The nanobody in this run covers a patch of the bacterial mRNA interferase RelE made of a strand near the N-terminus and the helical segments that follow it. The strand offers exposed backbone, while the helices mix hydrophobic side chains with arginine and lysine. The structures and binding effects described here may be plausible, but all are computed and none is measured.

Target sequence: MSWDVKYLPEALEDLRKQDGSQKILIRKAIQKVCKNPLPENEGGYGKLLGNKNSTNLSGFLKIKLRGAGLRIVYQLIRHNDNMLIVVIGAREDDEVYEAAQKRITKHDL

Starting nanobody: QVQLAETGGGLVQPGGARTLSCAASESVVSPPMIGWYRQAPGKPRELVAEIMEGGATDYGDSLKGRFTISRDNAANTVNLQMNNLAPEDTALYYCNAIAPRSHLAYDYWGQGTQVTVSS

Structure prediction before any mutation:
């Protein structure tokens, strides 16, 4: 049973800005992961995040798109089986994780 | 609550054509992204085609040229024209929209319409 997928407004814009081939890869990855978005240690596809550098992303998860060089950061809303997409961005350095922290603060997540 | 309803499925001969339509129960006014996915038995769901606010389109691999997505504003539908169908196109075809609701964008799915191409 798949979890419902929702996007922050900024995450939808992240998706819309991708070229068509990367957009397809991102959508395919989300559709796979939403079938079981729990952390890997709970049997799901999600990779747990924690504190790194100047960010605190404990309680959030990521999907790695190794071939595309992209990361997707998301939050589980367990009581409603929702998967909230926070950021879609390039792997490079901390940019995706810094964006995630800013959006988490802005939206009081 | 937005509900998406697919029509136009059925049995078709190889080489044949079909048009699928997706209608919303309420106006899904110019959703940022709306389109079609399909799922064959035992396979993951895959993108067929999508059309964005502003008219840009994307297609799954090898489907551009045979499949055409368009928006019919008068009928308030999004249509998928499928030509030269083959047995590998047999699948449950889903309408999908990503549209704003409140302060988030929601991912809406229809129940699907079956397209079966005889082998």
């Amino acid at each position: 049973m798949s979890w419902d997928v929702k996007y922050l407004p900024e995450a939808l814009e992240d998706l819309r800005k991708q070229d068509g081939s990367q957009k397809i890869l991102i959508r395919k990855a989300i559709q796979k992961v939403c079938k079981n978005p729990l952390p890997e240690n709970e049997g799901g596809y999600g990779k747990l995040l924690g504190n790194k550098n100047s960010t605190n992303l404990s309680g959030f998860l990521k999907i790695k798109l190794r071939g595309a060089g992209l990361r997707i950061v998301y939050q589980l809303i367990r009581h409603n089986d929702n998967m909230l997409i926070v950021v879609i961005g390039a792997r490079e350095d901390d940019e995706v994780y810094e964006a995630a922290q800013k959006r988490i603060t802005k939206h009081d997540l | 609550q937005v509900q998406l309803a697919e029509t136009g499925g059925g049995l078709v001969q190889p080489g044949g054509a079909r048009t699928l339509s997706c209608a919303a129960s309420e106006s899904v006014v110019s959703p940022p992204m709306i389109g079609w996915y399909r799922q064959a038995p035992g396979k993951p769901r895959e993108l067929v085609a999508e059309i964005m606010e502003g008219g840009a389109t994307d297609y799954g691999d090898s489907l551009k040229g045979r499949f055409t997505i368009s928006r019919d504003n008068a009928a308030n539908t999004v249509n998928l024209q499928m030509n030269n169908l083959a047995p590998e196109d047999t699948a449950l075809y889903y309408c999908n929209a990503i549209a704003p609701r409140s302060h988030l964008a929601y991912d809406y799915w229809g129940q699907g319409t079956q397209v079966t191409v005889s082998s």

Numbering runs sequentially along each chain rather than by an antibody scheme. At the start, the binder's CDR3 lies along the target's Val5 to Leu8, while CDR1, CDR2 and framework residues meet the helices, including the target's Arg16 and Arg27. Each mutant is built from, and compared with, the best design so far, called the working design.

## Mutant 1

Q: What does Asp58→Thr + Ala105→Ile do to the starting nanobody?

A: It ranks far worse. Asp58 in CDR2 originally rests on the target's Gly20, and Ala105 in CDR3 forms a backbone hydrogen bond with the target's Tyr7 while touching Leu12. The mutant cannot be placed reliably on RelE, so there are no new contacts to read, and this pair alone cannot show which substitution is responsible.

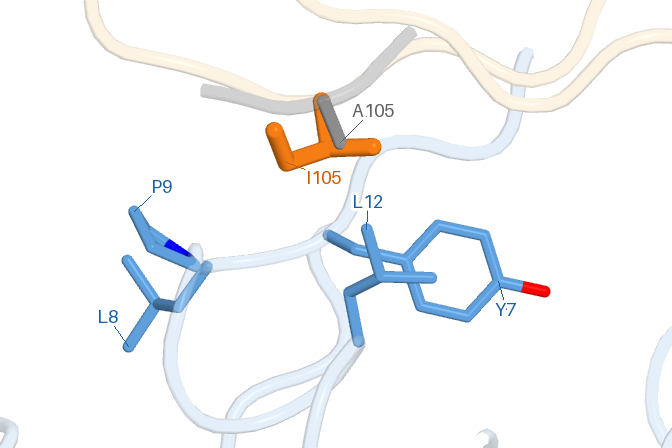
Ala105→Ile near the target's Tyr7, Leu8, Pro9 and Leu12, with the old side chain gray, the new one orange and target residues blue. Only one of the repeated predictions is pictured each time, with dashes for its possible hydrogen bonds; some don't hold up in repeat predictions, and the text doesn't count them.

## Mutant 2

Q: How does Met52→Gln in CDR2 fare?

A: Predicted affinity is higher. Methionine lies against the target's Lys23, whereas glutamine packs on the target's Arg16 and hydrogen-bonds to it. The binder's Met33 also gains contact with Arg16. An amide of similar length can form polar bonds that methionine cannot, which probably explains the gain. This mutant becomes the working design.

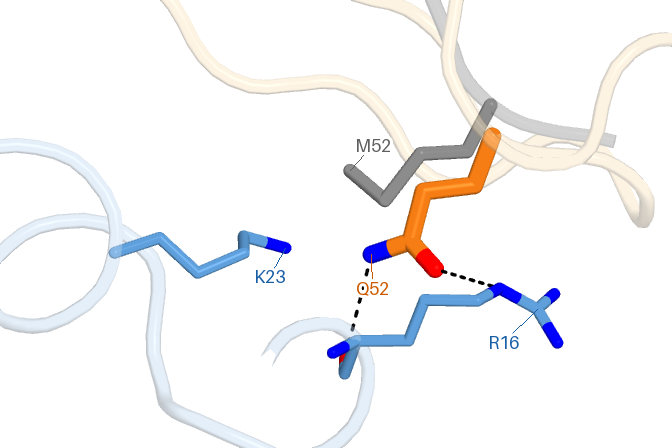
Met52→Gln with the target's Arg16 and Lys23.

## Mutant 3

Q: What happens with Ala105→Ile alone?

A: The mutant ranks far worse. Again no trustworthy complex emerges, so this substitution is enough to unsettle the model. Alanine sits where the binder's backbone pairs with the target's Tyr7, close against Leu12, and a larger, branched side chain may be hard to accommodate there.

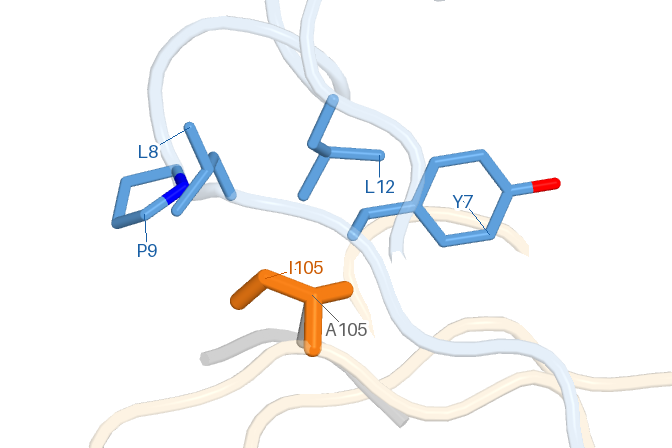
Ala105→Ile beside the target's Tyr7, Leu8, Pro9 and Leu12.

## Mutant 4

Q: What comes of Ile98→Glu + Leu104→Lys, both in CDR3?

A: Predicted affinity is far lower. In the working design, Ile98 contacts the target's Tyr7, Leu12 and Arg27, and Leu104 contacts its Lys6, Leu8 and Leu84. The mutant's position is too uncertain to interpret. Placing charges against these largely hydrophobic surfaces is likely costly, though the two effects cannot be separated.

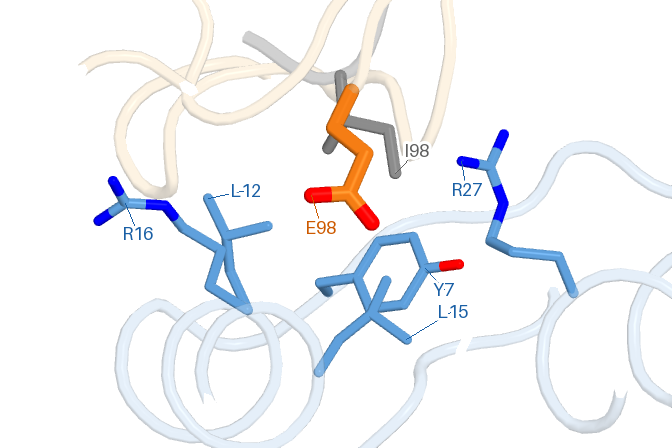
Ile98→Glu, laid onto the earlier design's pose, among the target's Tyr7, Leu12, Leu15, Arg16 and Arg27.

## Mutant 5

Q: How does Glu53→Asp + Asp107→Val compare?

A: It ranks better. Glu53 in CDR2 now bonds to the target's Arg16 through its backbone, whereas the shorter aspartate forms a salt bridge with that arginine. In CDR3, Val107 no longer shows aspartate's backbone hydrogen bond to the target's Val5, but packs against both Val5 and Tyr7. The charge pairing, the added hydrophobic contact or both could account for the gain. Both substitutions enter the working design.

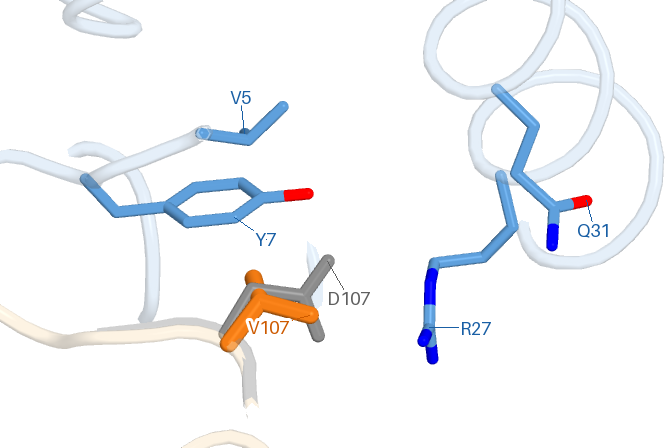
Asp107→Val with the target's Val5, Tyr7, Arg27 and Gln31.

## Mutant 6

Q: What is the effect of Tyr59→Leu + Tyr106→Phe?

A: The ranking is about the same. Position 59 in CDR2 only grazes the target's Ile24 with either side chain, and Phe106 in CDR3 rests on the target's Lys6 as tyrosine does. Neither hydroxyl seems important, and the working design stays as it is.

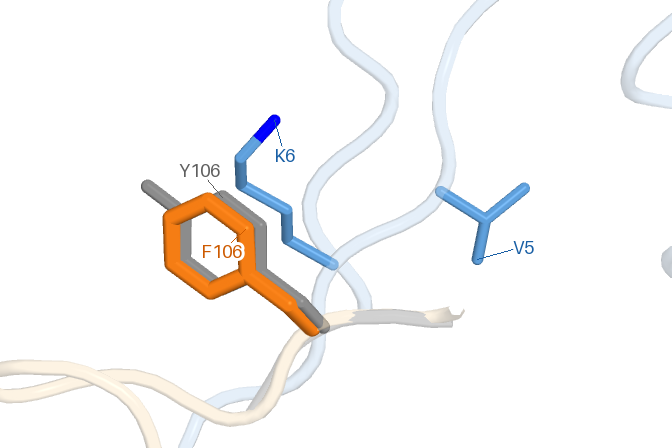
Tyr106→Phe next to the target's Val5 and Lys6.

## Mutant 7

Q: What does Tyr106→His do?

A: Predicted affinity is essentially unchanged. Histidine keeps the contact with the target's Lys6, suggesting that a smaller, more polar ring can lie along the lysine about as well. Tyrosine is retained.

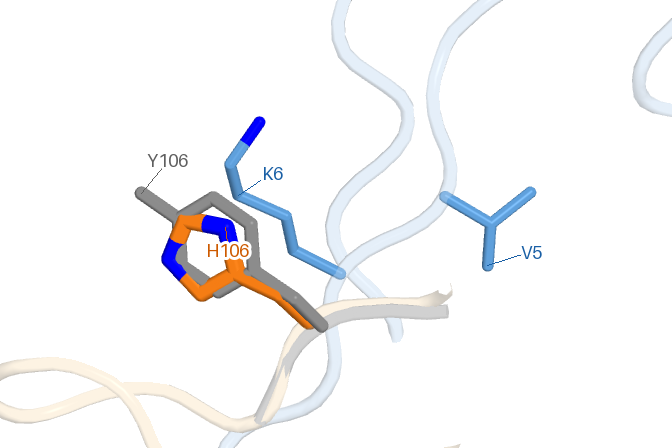
Tyr106→His next to the target's Val5 and Lys6.

## Mutant 8

Q: How does the design respond to Ala105→Trp?

A: It ranks far worse. Tryptophan preserves the backbone bond to the target's Tyr7 and the contact with Leu12, and also reaches Pro9. The binder's Tyr106 even gains a hydrogen bond to the target's Lys6. However, the binder's Pro32 loses contact with the target's Arg16, and Gln52 loses its hydrogen bond to that residue's backbone. The bulky ring may shift the nanobody, adding local contacts at the expense of distant ones.

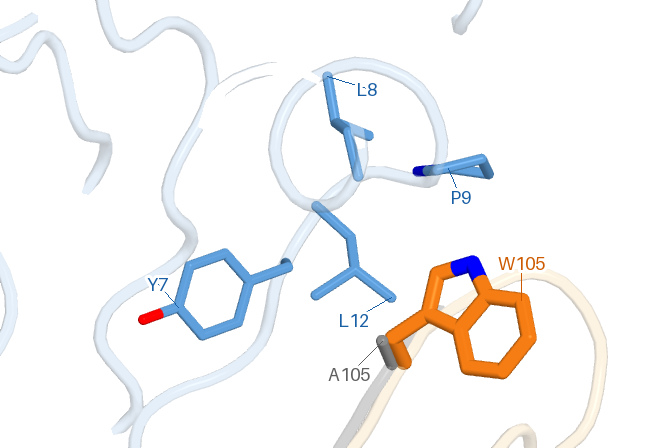
Ala105→Trp beside the target's Tyr7, Leu8, Pro9 and Leu12.

## Mutant 9

Q: What follows from Gln52→Gly + Tyr106→Ile?

A: Predicted affinity is lower. Gln52 packs on the target's Arg16 and hydrogen-bonds to its backbone, while glycine, lacking a side chain, makes no lasting contact. Ile106 still touches the target's Lys6. The missing glutamine is the likelier cause, although isoleucine at 106 is not tested separately.

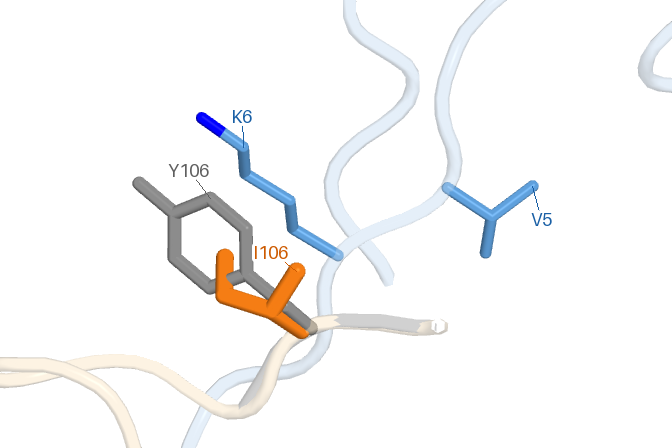
Tyr106→Ile with the target's Val5 and Lys6.

## Mutant 10

Q: Where does His103→Arg + Ala105→Ile rank?

A: About level with the working design, which is kept. His103 in CDR3 brushes the target's Pro9, and arginine brushes both Pro9 and the target's His107. This time Ile105 is modelled in place, keeping the backbone bond and packing on the target's Tyr7, Pro9 and Leu12. In exchange, the binder's Ile98 leaves Leu12, its Leu104 leaves Lys6, and its Gln52 loses the bond to Arg16. Gains and losses may cancel, but the contacts do not clearly explain why isoleucine is tolerated here.

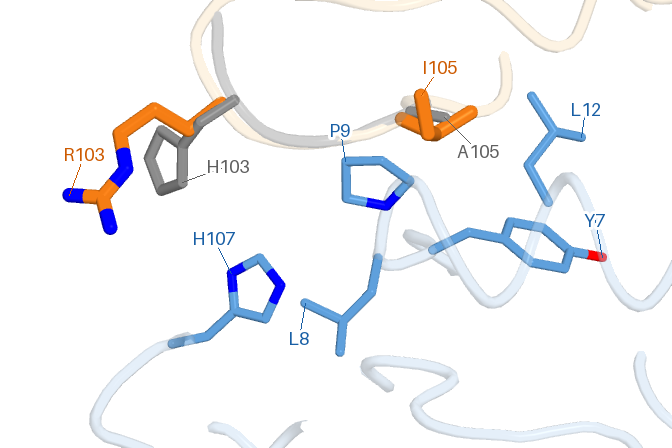
Ala105→Ile + His103→Arg with the target's Tyr7, Leu8, Pro9, Leu12 and His107.

## Mutant 11

Q: What about Tyr59→Trp + Ile98→Thr?

A: This pair ranks far worse. Trp59, like tyrosine, scarcely meets the target's Ile24. Thr98 keeps the target's Tyr7 and Leu12 but no longer reaches Arg27, and the binder's Gln52 stops packing on Arg16. A smaller, polar residue at 98 plausibly suits this hydrophobic spot poorly, though the tryptophan may contribute too.

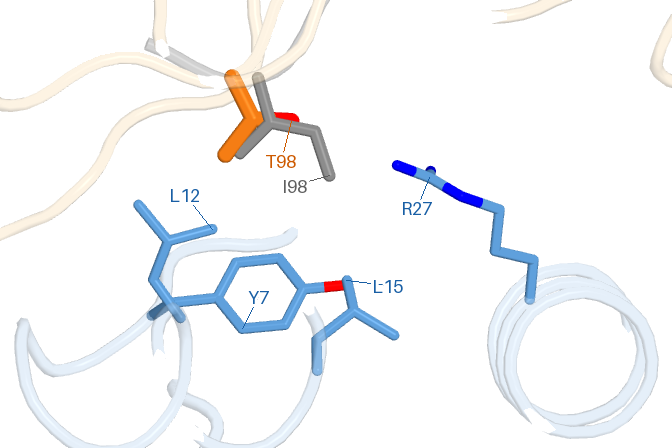
Ile98→Thr among the target's Tyr7, Leu12, Leu15 and Arg27.

## Mutant 12

Q: What does Tyr106→Phe do on its own?

A: It leaves the ranking much as it is. Both rings lie against the target's Lys6, so the hydroxyl appears dispensable. The substitution is not carried forward.

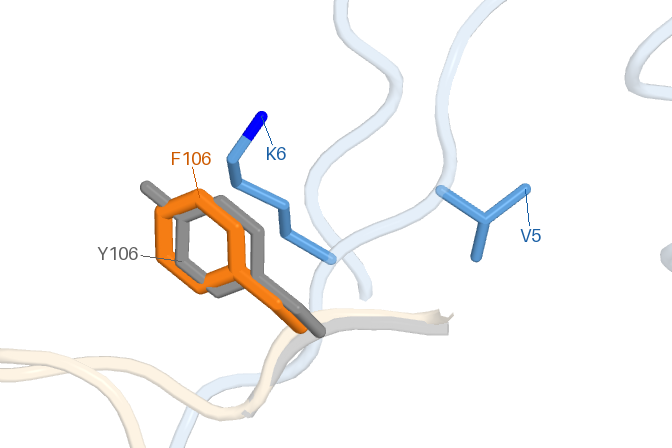
Tyr106→Phe beside the target's Val5 and Lys6.

## Mutant 13

Q: How does Asp58→Thr + Val107→Thr turn out?

A: Predicted affinity is higher. Asp58 by now forms a salt bridge with the target's Lys23, which threonine trades for packing on Gly20 and Ile24. Thr107 gives up valine's contact with the target's Tyr7 but still packs on Val5, restores the backbone pairing with it, and adds a side-chain hydrogen bond to its backbone. Threonine has valine's shape plus a hydroxyl, which seems well suited to a strand edge.

The gain comes even though the binder's Pro32 loses the target's Arg16 and its Leu47 loses Ile24. Neither threonine can be credited alone, and both join the working design.

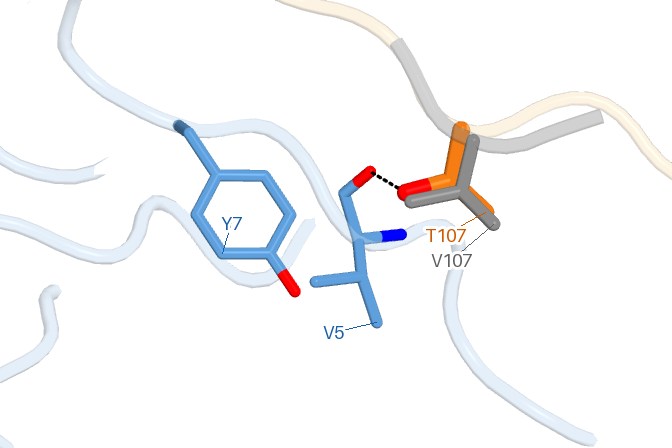
Val107→Thr with the target's Val5 and Tyr7.

## Mutant 14

Q: What results from Ile98→Leu + Tyr106→His?

A: The mutant ranks about the same. Ile98 currently touches the target's Tyr7 and Leu12, and leucine keeps both while also reaching Arg27. His106 stays on the target's Lys6. A hydrophobic residue of equal size appears acceptable at 98, but neither substitution is adopted.

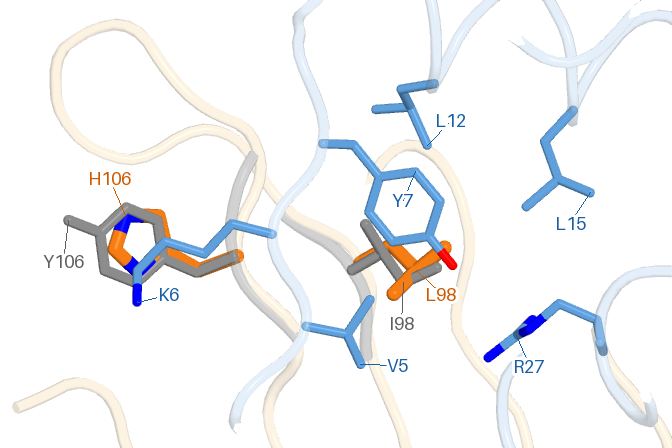
Ile98→Leu + Tyr106→His with the target's Val5, Lys6, Tyr7, Leu12, Leu15 and Arg27.

## Mutant 15

Q: How does His103→Glu + Ala105→Ile fare?

A: It ranks worse. Glu103, like histidine, only skims the target's Pro9. Ile105 keeps the backbone bond and adds packing on the target's Tyr7 and Pro9, and the binder's Pro32 gains a hydrogen bond from its backbone to Arg16. Yet the binder's Ile98 loses the target's Leu12, and Leu104 loses Leu8. Crowding within CDR3 is a plausible cause, with the glutamate's share unknown.

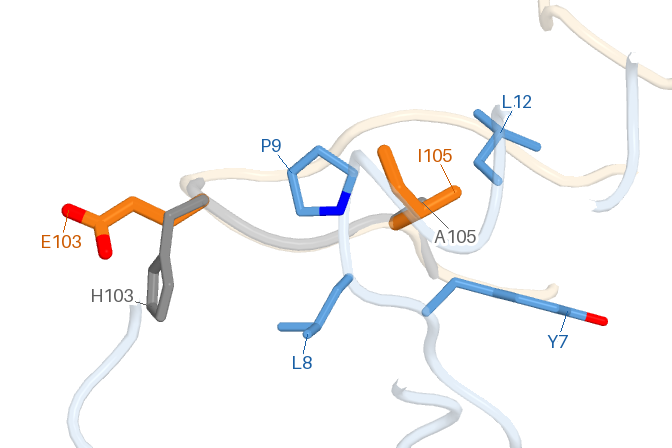
Ala105→Ile + His103→Glu near the target's Tyr7, Leu8, Pro9 and Leu12.

## Mutant 16

Q: What does Tyr106→His do in the current working design?

A: Predicted affinity holds steady. Either ring contacts the target's Lys6, as it did before the threonines were introduced, and tyrosine stays.

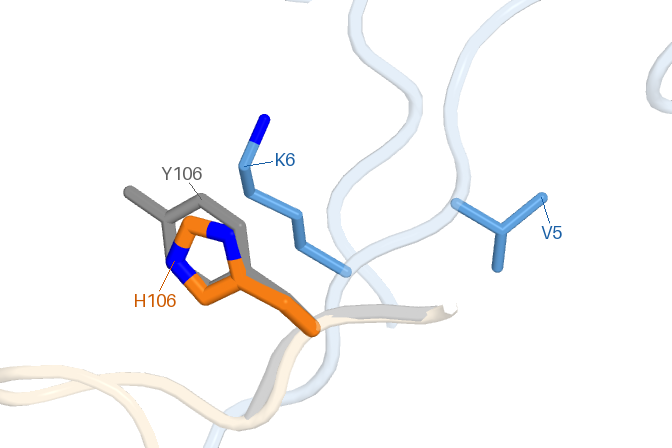
Tyr106→His alongside the target's Val5 and Lys6.

## Mutant 17

Q: And Ala105→Ile alone in the current working design?

A: Predicted affinity is lower. Isoleucine keeps the backbone bond to the target's Tyr7 and packs on Tyr7, Pro9 and Leu12, where alanine packs only on Leu12. Once more, the binder's Ile98 loses its own contact with Leu12. The larger side chain seems to compete with a neighbour for the same surface, so alanine remains.

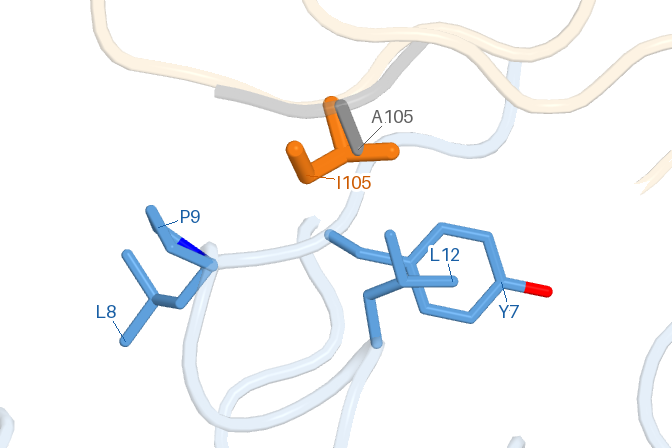
Ala105→Ile against the target's Tyr7, Leu8, Pro9 and Leu12.

## What RelE wants from a binder

The best design overall is mutant 13, which differs from the start by Met52→Gln + Glu53→Asp + Asp58→Thr + Asp107→Thr. It ranks far better than the starting nanobody, and its interface is predicted with confidence.

Final nanobody: QVQLAETGGGLVQPGGARTLSCAASESVVSPPMIGWYRQAPGKPRELVAEIQDGGATTYGDSLKGRFTISRDNAANTVNLQMNNLAPEDTALYYCNAIAPRSHLAYTYWGQGTQVTVSS

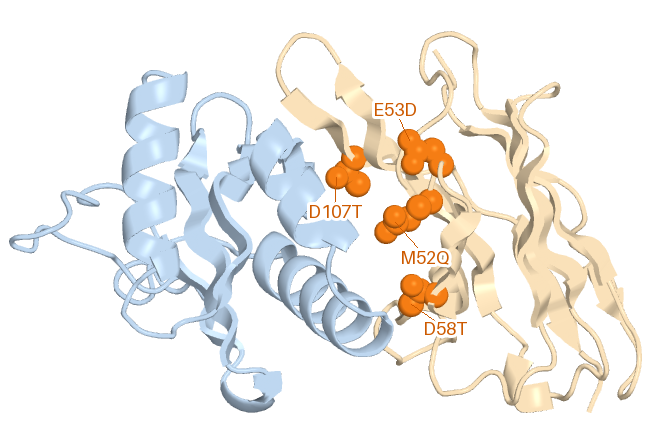
The whole final complex, with the target pale blue, the binder pale orange and side chains that differ from the start as orange spheres.

Along the target's strand, the predictions favor backbone pairing from binder positions 105 and 107, with a small alanine at 105 and a threonine at 107 that also bonds to the backbone of the target's Val5. Hydrophobic residues flank this pairing: isoleucine or leucine at 98 against the target's Tyr7 and Leu12, and leucine at 104 against its Lys6, Leu8 and Leu84. Position 106 accepts tyrosine, phenylalanine or histidine.

On the helices, the predictions favor polar partners for the arginines. The binder's Gln52 and Asp53 engage the target's Arg16, while its Tyr37, Glu50 and Asn96, never varied here, bond to Arg27. The binder's Thr58 covers the target's Gly20 and Ile24, although its benefit, like those of Asp53 and Thr107, is seen only as part of a pair.

The predictions argue against bulk at 105, which never improves the ranking even when it adds contacts. With less certainty, because they come from paired substitutions, they also argue against glycine at 52, a polar or charged residue at 98, and a charge at 104.